Ferredoxin, a small iron–sulfur electron carrier, poses an awkward chemical problem for an antibody. The site considered here, on a flowering-plant ferredoxin, consists mostly of loops in which carboxylates, exposed backbone and aromatic rings lie close together. A binder must cover the nonpolar parts without leaving buried polar groups unpaired.

The target sequence is: MTVYKVKKLIGPEGQEHELDAADDTYILDAAETAGVELPYSCRAGACYTCAGLTVSGTGNVDQSDGSFLDDSQMAEGYVLTCISYPRSDCIIHTHKEGDLY

The starting antibody Fv is: VH: EVQLQESGPSLVKPSQTLSLTCSVTGDSMSSGQWSWIRKFPGNKLEYMGYIAYRGRTYYHPSLKSRISITRDTSKNQHYLQLSSVTTEDTATYYCANLPKGYWGEGTLVTVSA VL: DIVLTQSPATLSVTPGDSVSLSCRASQSISKNLHWYQQKSHESPRLLIKYASTLMSGIPSRFSGSGSGTDFTLSINSVETEDFGMYFCQQLHGLPFTFGGGTKLEIK

Here is the predicted structure of the unmutated complex.
């Protein structure tokens, strides 16, 4: 088990948080454990509600547990935090559902 | 082209375990959620549960004591087991990847003495 | 469980008519409502995801609209191949659920 830093969770009004996330824990779950409230609905990777955008285009996450995102969206750096495991330290802009409609 | 195909017995006796296999063919299905859904006589669809690529499962609460969904990623297969069946479990069973919209052809399983 | 109520149960039309099918959710599901077609002896076919996104290969005469609790599937100028069952499905919350269906049949 490797613990990574989600160095910045950056909300829509610039709200910043830092938290630890183990590589076997979904980022949304780690945020909840740290008391950081993020949007979600299905928690199964079947909707865009929990979407975030990683800094630098593509995130170092594993979201292979079933993704509603297509390859193009993932290549742009979009992640579904409810089913994404961290694979590096990362910076994520949250509340990105609206970009994906 | 991705194809899903259910296989297993079409007739199961009450109190036995229903066991089905979903085989995925085509390319690049290395990820996703793999669901089982059943369609009862009368066209009612019921979501049964899923297994995700890394092994996380979800089971419908009404089935949780009787259902097991497993997978073998090296064979591109996932499996449904439903124990202690009754005639009320008679349905057409589908495997699916719901976010992608992929469904198998379905297999009718009749539970009868 | 989130209940999806489809209406009407049966819709009888002549090819060339334009029709609308309704799906109502028992609570807000945002736009996480999906539409399927199922013809006799076939598996379900995903037409529209996320309320309004037309799937690749689906004819443009199909469209979807709605958000929250009220959703509509529209078929502009029904063709003979369109007759069959239509189901809505939500992927907003587990357990995922389906509507009871609307049968589209020839008048």

Residues are numbered sequentially along each chain, not by an antibody scheme. Binder residues are labelled heavy or light. Nothing here rests on measurement, as every structure and effect is predicted. Each variant is compared with the parent sequence, the best design up to that point.

The first variant, heavy Lys100→Leu, changes a CDR-H3 residue that only grazes target Ser67 and Leu69. It ranks worse. Leucine packs against Ser67, but light Asn32 loses its contacts with target Ala46 and Cys47. The positive charge may also have suited this acidic target.

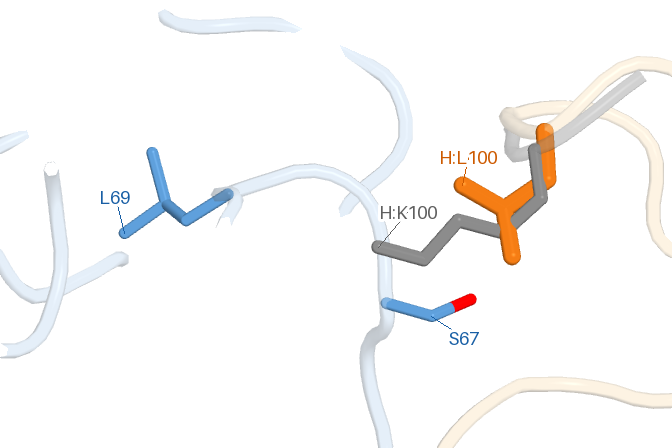
Heavy Lys100→Leu near target Ser67 and Leu69, with the old side chain gray, the new one orange and target residues blue. Throughout, dashed lines are the polar contacts of just the one model drawn; the text follows the consensus of the predictions, so the two can differ.

Light Phe96→Val shrinks a CDR-L3 residue in marginal contact with target Cys42, Ala44 and Ala46. The mutation is predicted to be severely damaging, and no reliable complex emerges. Such faint contacts hardly explain this; the ring may support the junction between the antibody's domains.

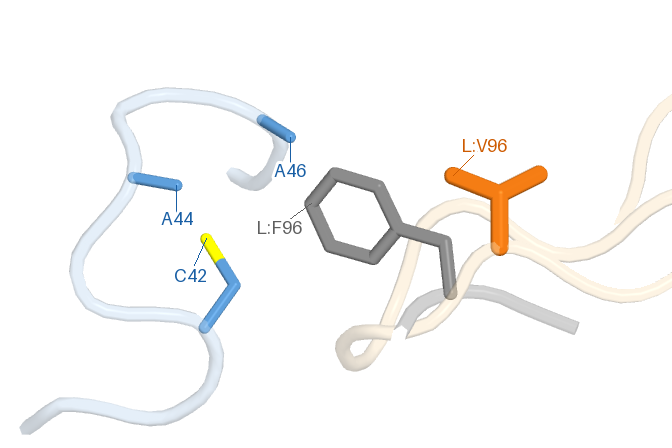
Light Phe96→Val beside target Cys42, Ala44 and Ala46.

Heavy Arg54→Met replaces a CDR-H2 arginine that forms a salt bridge with target Asp62, hydrogen-bonds to Ser64 and Asp65, packs on Asp65 and Tyr85, and lies near Arg87. It is predicted to boost binding and becomes the parent sequence. Methionine keeps the packing and the bond from its backbone to Asp65, while heavy Leu98 and light Leu94 gain contacts with target Phe68 and Ala44, respectively. Relief from repulsion by target Arg87 plausibly outweighs the lost salt bridge.

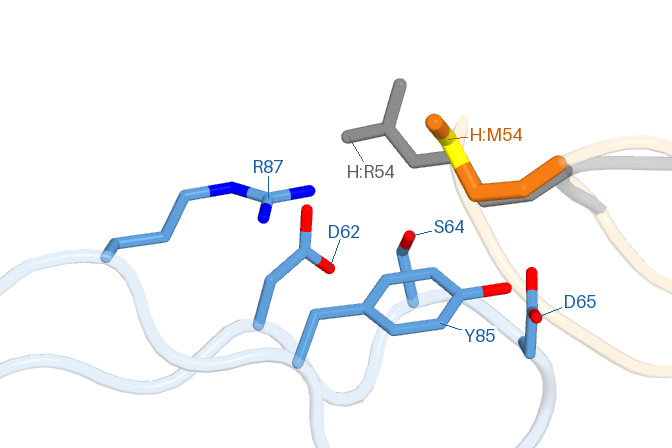
Heavy Arg54→Met among target Asp62, Ser64, Asp65, Tyr85 and Arg87.

In CDR-L3, light Leu91→Ser alters a residue resting against target Ala46 and Phe68. This variant ranks worse. Serine hydrogen-bonds to the Ala46 backbone but cannot reach Phe68, and light Tyr50 leaves target Tyr101. The new bond apparently fails to repay the lost packing.

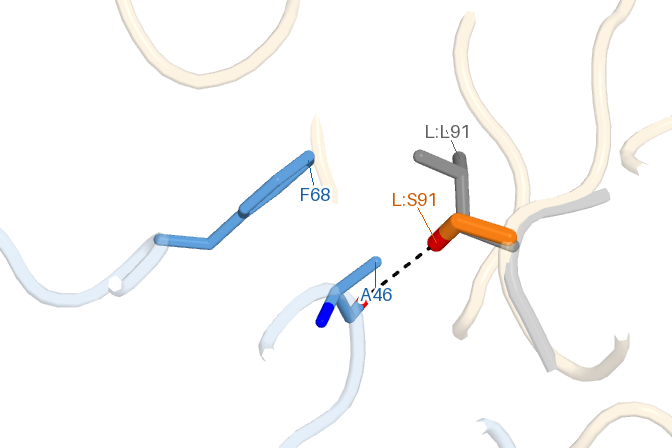
Light Leu91→Ser with target Ala46 and Phe68.

Heavy Tyr53→Gln + heavy Pro99→Ile changes residues that lie against target Ser64 and Phe68, respectively. The pair is predicted to diminish binding. Gln53 adds a bond from its backbone to target Asp65, Ile99 extends to Gly66, and heavy Arg56 gains a salt bridge with Asp29. Light Tyr50 again loses target Tyr101, but the contacts offer no clear explanation.

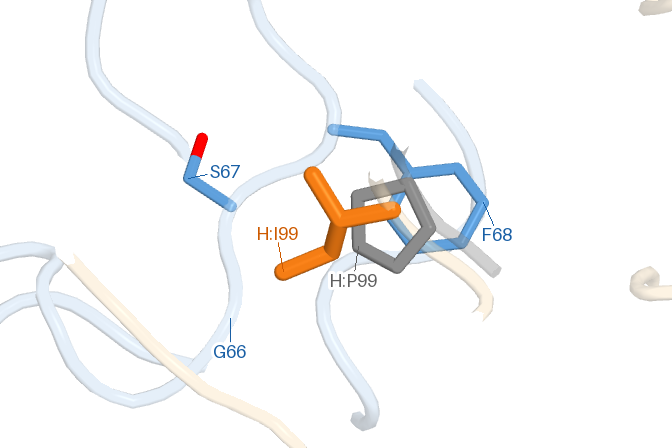
Heavy Pro99→Ile beside target Gly66, Ser67 and Phe68.

Heavy Pro99→Ile + light Tyr50→Leu combines the same proline replacement with a change to a CDR-L2 tyrosine that bonds to the target Ala46 backbone and packs on Tyr48 and Tyr101. The combination is predicted to be advantageous, and both mutations are carried forward. Ile99 covers target Ala46, Gly66 and Phe68, while Leu50 meets Tyr48, Phe68 and Tyr101. The salt bridge from heavy Arg56 to target Asp29 appears here too, and light Leu91 loses Phe68. The two aliphatic side chains probably fit this aromatic patch well, though neither can be credited alone.

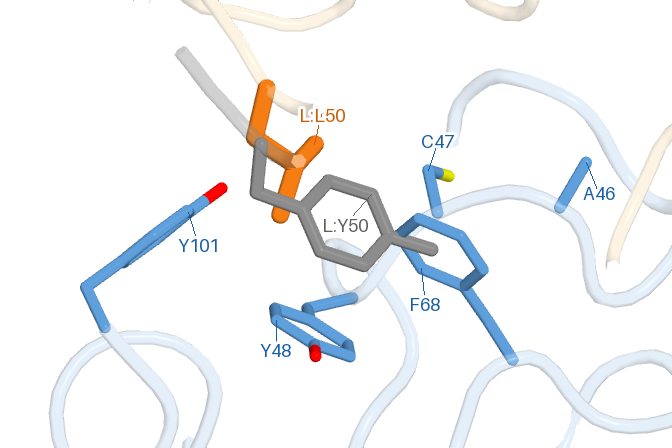
Light Tyr50→Leu among target Ala46, Cys47, Tyr48, Phe68 and Tyr101.

Heavy Arg56→Tyr + light Asn32→Leu replaces an arginine that lies on target Tyr26 and pairs with Asp29, and an asparagine that skims Ser41, Cys47, Thr49 and Tyr101. The variant ranks far worse, with no dependable binding geometry. Loss of the charge pair is a possible cause, but the two effects cannot be separated.

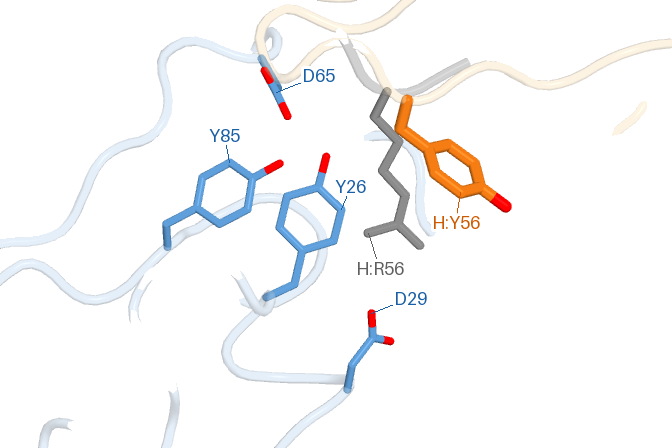
Heavy Arg56→Tyr, overlaid on the earlier design's pose, near target Tyr26, Asp29, Asp65 and Tyr85.

Heavy Tyr53→Gln alone revisits the ring that rests on target Ser64. It is predicted to be tolerated, ranking about level with the parent sequence, which is retained. Glutamine preserves the packing and adds the backbone bond to target Asp65, so an aromatic ring seems unnecessary here.

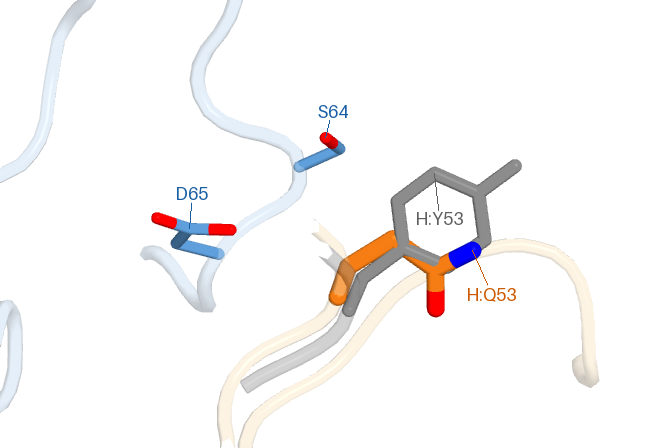
Heavy Tyr53→Gln beside target Ser64 and Asp65.

Heavy Ala52→Gly + light Gly93→Val alters an alanine packed against target Asp65 and a glycine at the fringe of Ser41 and Cys42. Together they are predicted to be harmful. Gly52 scarcely reaches Asp65, Val93 adds no firm contact, and heavy Arg56 loses its salt bridge. Packing thus appears to be surrendered without compensation.

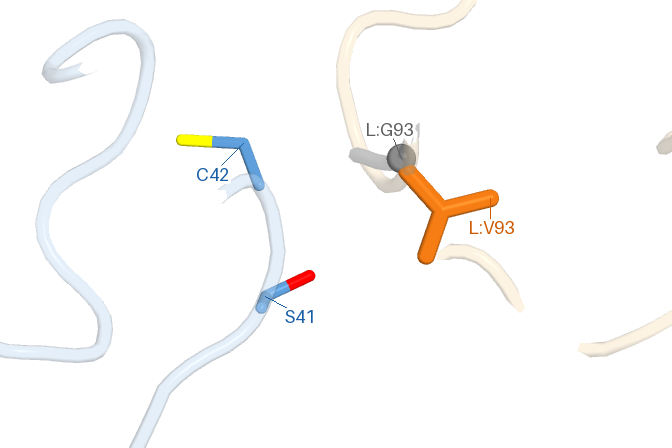
Light Gly93→Val near target Ser41 and Cys42.

Heavy Ile99→Arg + light Phe96→Met changes the isoleucine covering target Ala46, Gly66 and Phe68, and the ring bordering Cys42, Ala44 and Ala46. This is predicted to diminish binding sharply, leaving no credible complex. A charge may be unwelcome on the nonpolar patch, although losing light Phe96 could suffice.

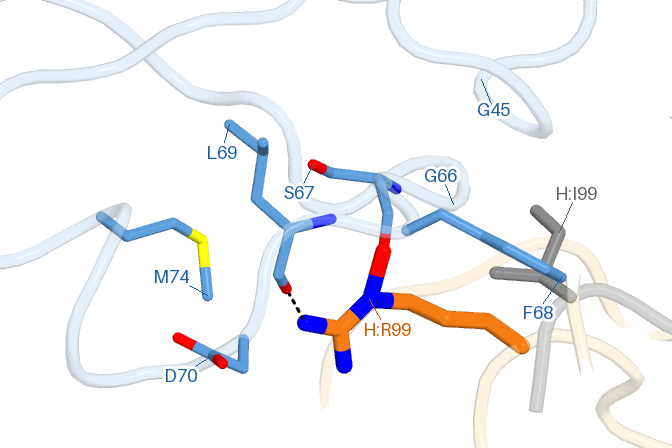
Heavy Ile99→Arg with target Gly45, Gly66, Ser67, Phe68 and nearby residues.

Heavy Arg56→Met + light Phe96→Val removes that same ring along with the partner of target Tyr26 and Asp29. It ranks far worse, and the model finds no convincing arrangement. Since the valine alone was very damaging in the starting design, little can be inferred about the methionine.

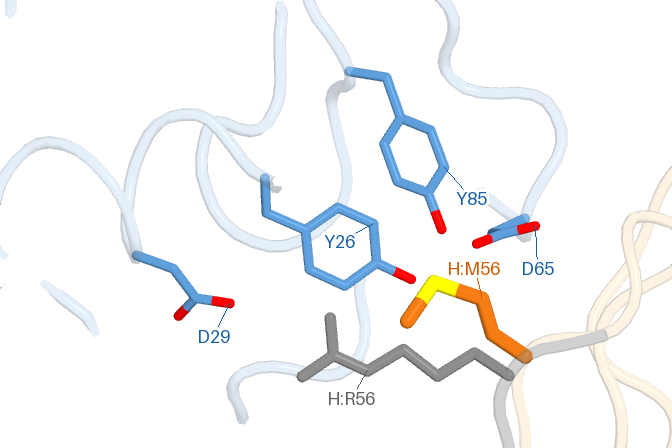
Heavy Arg56→Met, overlaid on the earlier design's pose, near target Tyr26, Asp29, Asp65 and Tyr85.

Heavy Ser31→Thr + heavy Tyr50→His concerns a serine against target Ser64 and a tyrosine just brushing Arg43 and Ala44. The pair is predicted to be very harmful. Thr31 retains its contact, whereas His50 has no stable target partner. These small differences do not account for the result, though the tyrosine may help shape the binding surface.

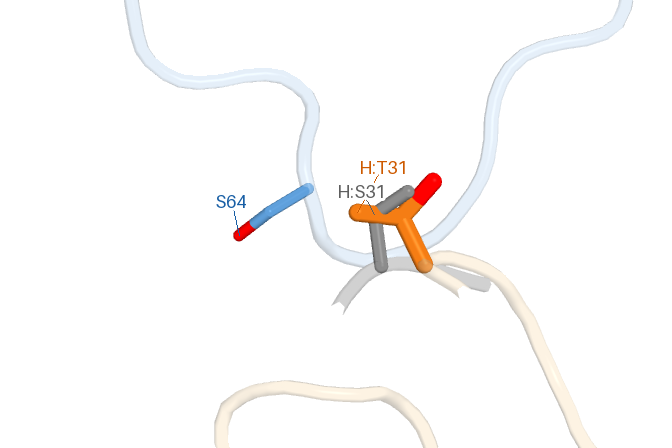
Heavy Ser31→Thr beside target Ser64.

Heavy Ser30→Phe + heavy Arg56→Gln changes a serine with no persistent target contact and the arginine at target Tyr26 and Asp29. The predicted damage is severe, and the complex cannot be placed reliably. Glutamine cannot form a salt bridge, but the added bulk at heavy position 30 may also matter.

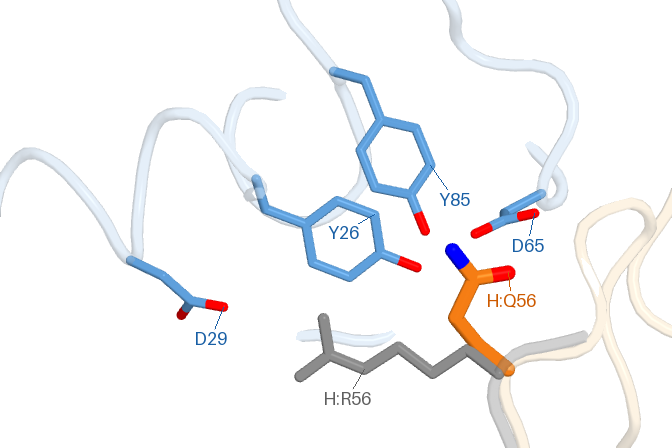
Heavy Arg56→Gln, overlaid on the earlier design's pose, near target Tyr26, Asp29, Asp65 and Tyr85.

Heavy Gly32→Asn + heavy Arg56→Ile replaces that arginine together with a CDR-H1 glycine whose backbone bonds to the backbone of target Ser64. This variant also ranks far worse and yields no trustworthy structure. A side chain might crowd the close backbone approach, and isoleucine offers target Asp29 no charge.

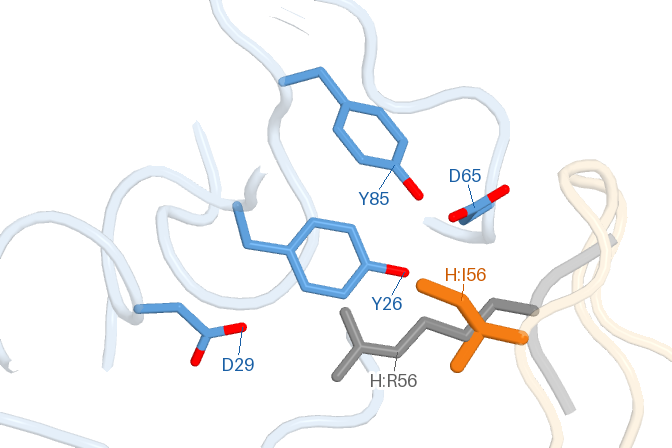
Heavy Arg56→Ile near target Tyr26, Asp29, Asp65 and Tyr85.

Heavy Ala52→Gly alone removes the methyl group resting on target Asp65. It is predicted to diminish binding greatly. Glycine keeps only a faint contact and may loosen CDR-H2. The contacts do not show why the penalty was milder alongside light Gly93→Val.

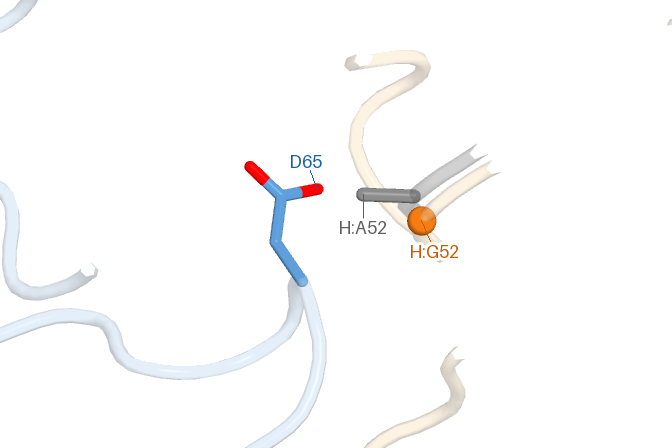
Heavy Ala52→Gly beside target Asp65.

Heavy Lys100→His returns to the lysine at the edge of target Ser67 and Leu69. It ranks worse, with histidine only grazing Ser67. Both replacements tried here give up a full positive charge, which suggests a longer-range attraction to the acidic target.

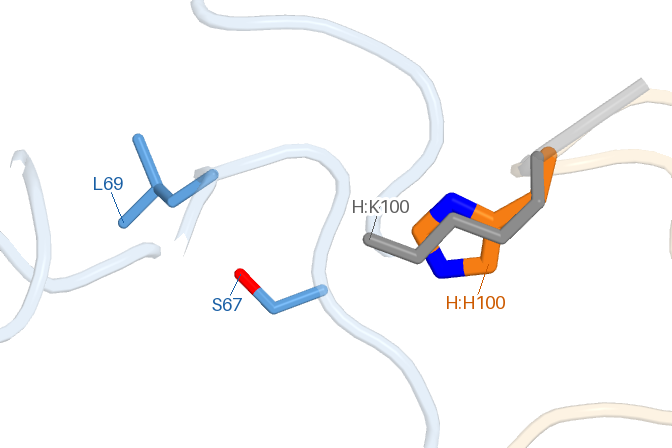
Heavy Lys100→His near target Ser67 and Leu69.

Heavy Tyr53→Gln + light Leu91→Ser changes the tyrosine on target Ser64 and a leucine that now packs only on Ala46. The pair is predicted to be helpful and becomes the parent sequence. Gln53 bonds through its backbone to target Asp65, and Ser91 bonds to the Ala46 backbone. Heavy Arg56 gains hydrogen bonds to the target Asp24 backbone and Tyr85, and heavy Ile99 reaches Ser67. Separately, the glutamine was neutral and the serine unfavorable in an earlier parent sequence. With heavy Ile99 and light Leu50 now covering target Phe68, the serine may gain its bond at little cost.

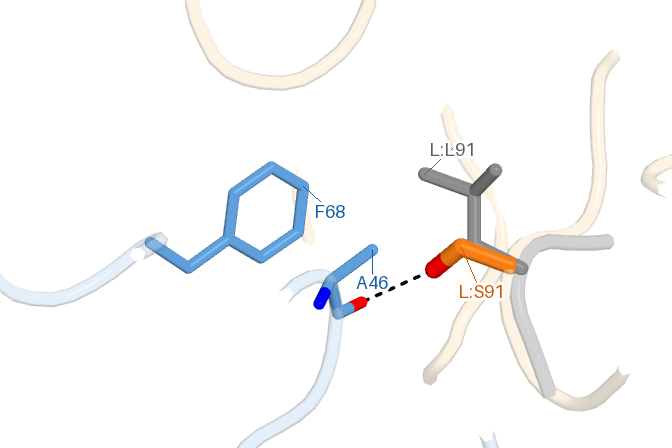
Light Leu91→Ser with target Ala46 and Phe68.

This design is the best overall, ranking far better than the start with a confidently predicted interface. It carries heavy Tyr53→Gln + heavy Arg54→Met + heavy Pro99→Ile + light Tyr50→Leu + light Leu91→Ser.

Its sequence is: VH: EVQLQESGPSLVKPSQTLSLTCSVTGDSMSSGQWSWIRKFPGNKLEYMGYIAQMGRTYYHPSLKSRISITRDTSKNQHYLQLSSVTTEDTATYYCANLIKGYWGEGTLVTVSA VL: DIVLTQSPATLSVTPGDSVSLSCRASQSISKNLHWYQQKSHESPRLLIKLASTLMSGIPSRFSGSGSGTDFTLSINSVETEDFGMYFCQQSHGLPFTFGGGTKLEIK

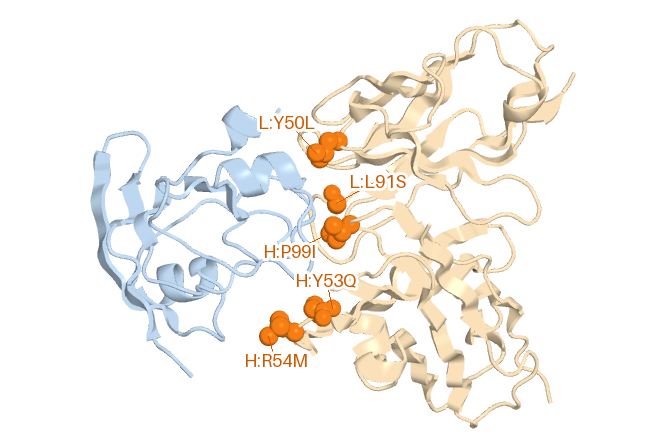
The whole final complex, with the target pale blue, the binder pale orange and side chains that differ from the start as orange spheres.

The predictions favor aliphatic side chains at heavy 99 and light 50, together covering target Phe68 and Tyr48. Along target Ser64 and Asp65, they favor backbone hydrogen bonds from heavy Gly32, Gln53 and Met54, the methyl of heavy Ala52, and an uncharged heavy 54 near target Arg87. The target loop from Ser41 to Ala46 offers backbone partners to heavy Gln33, light His92 and light Ser91, the last favored only in combination with other mutations.

Heavy Arg56 seems worth keeping beside target Tyr26, although it was never replaced alone and its final polar partners are Asp24 and Tyr85 rather than Asp29. The predictions disfavor shrinking light Phe96 or heavy Ala52 and replacing heavy Lys100, and less certainly altering heavy Tyr50 or placing a charge at heavy 99. Sparse contact with this target does not make a residue safe to change.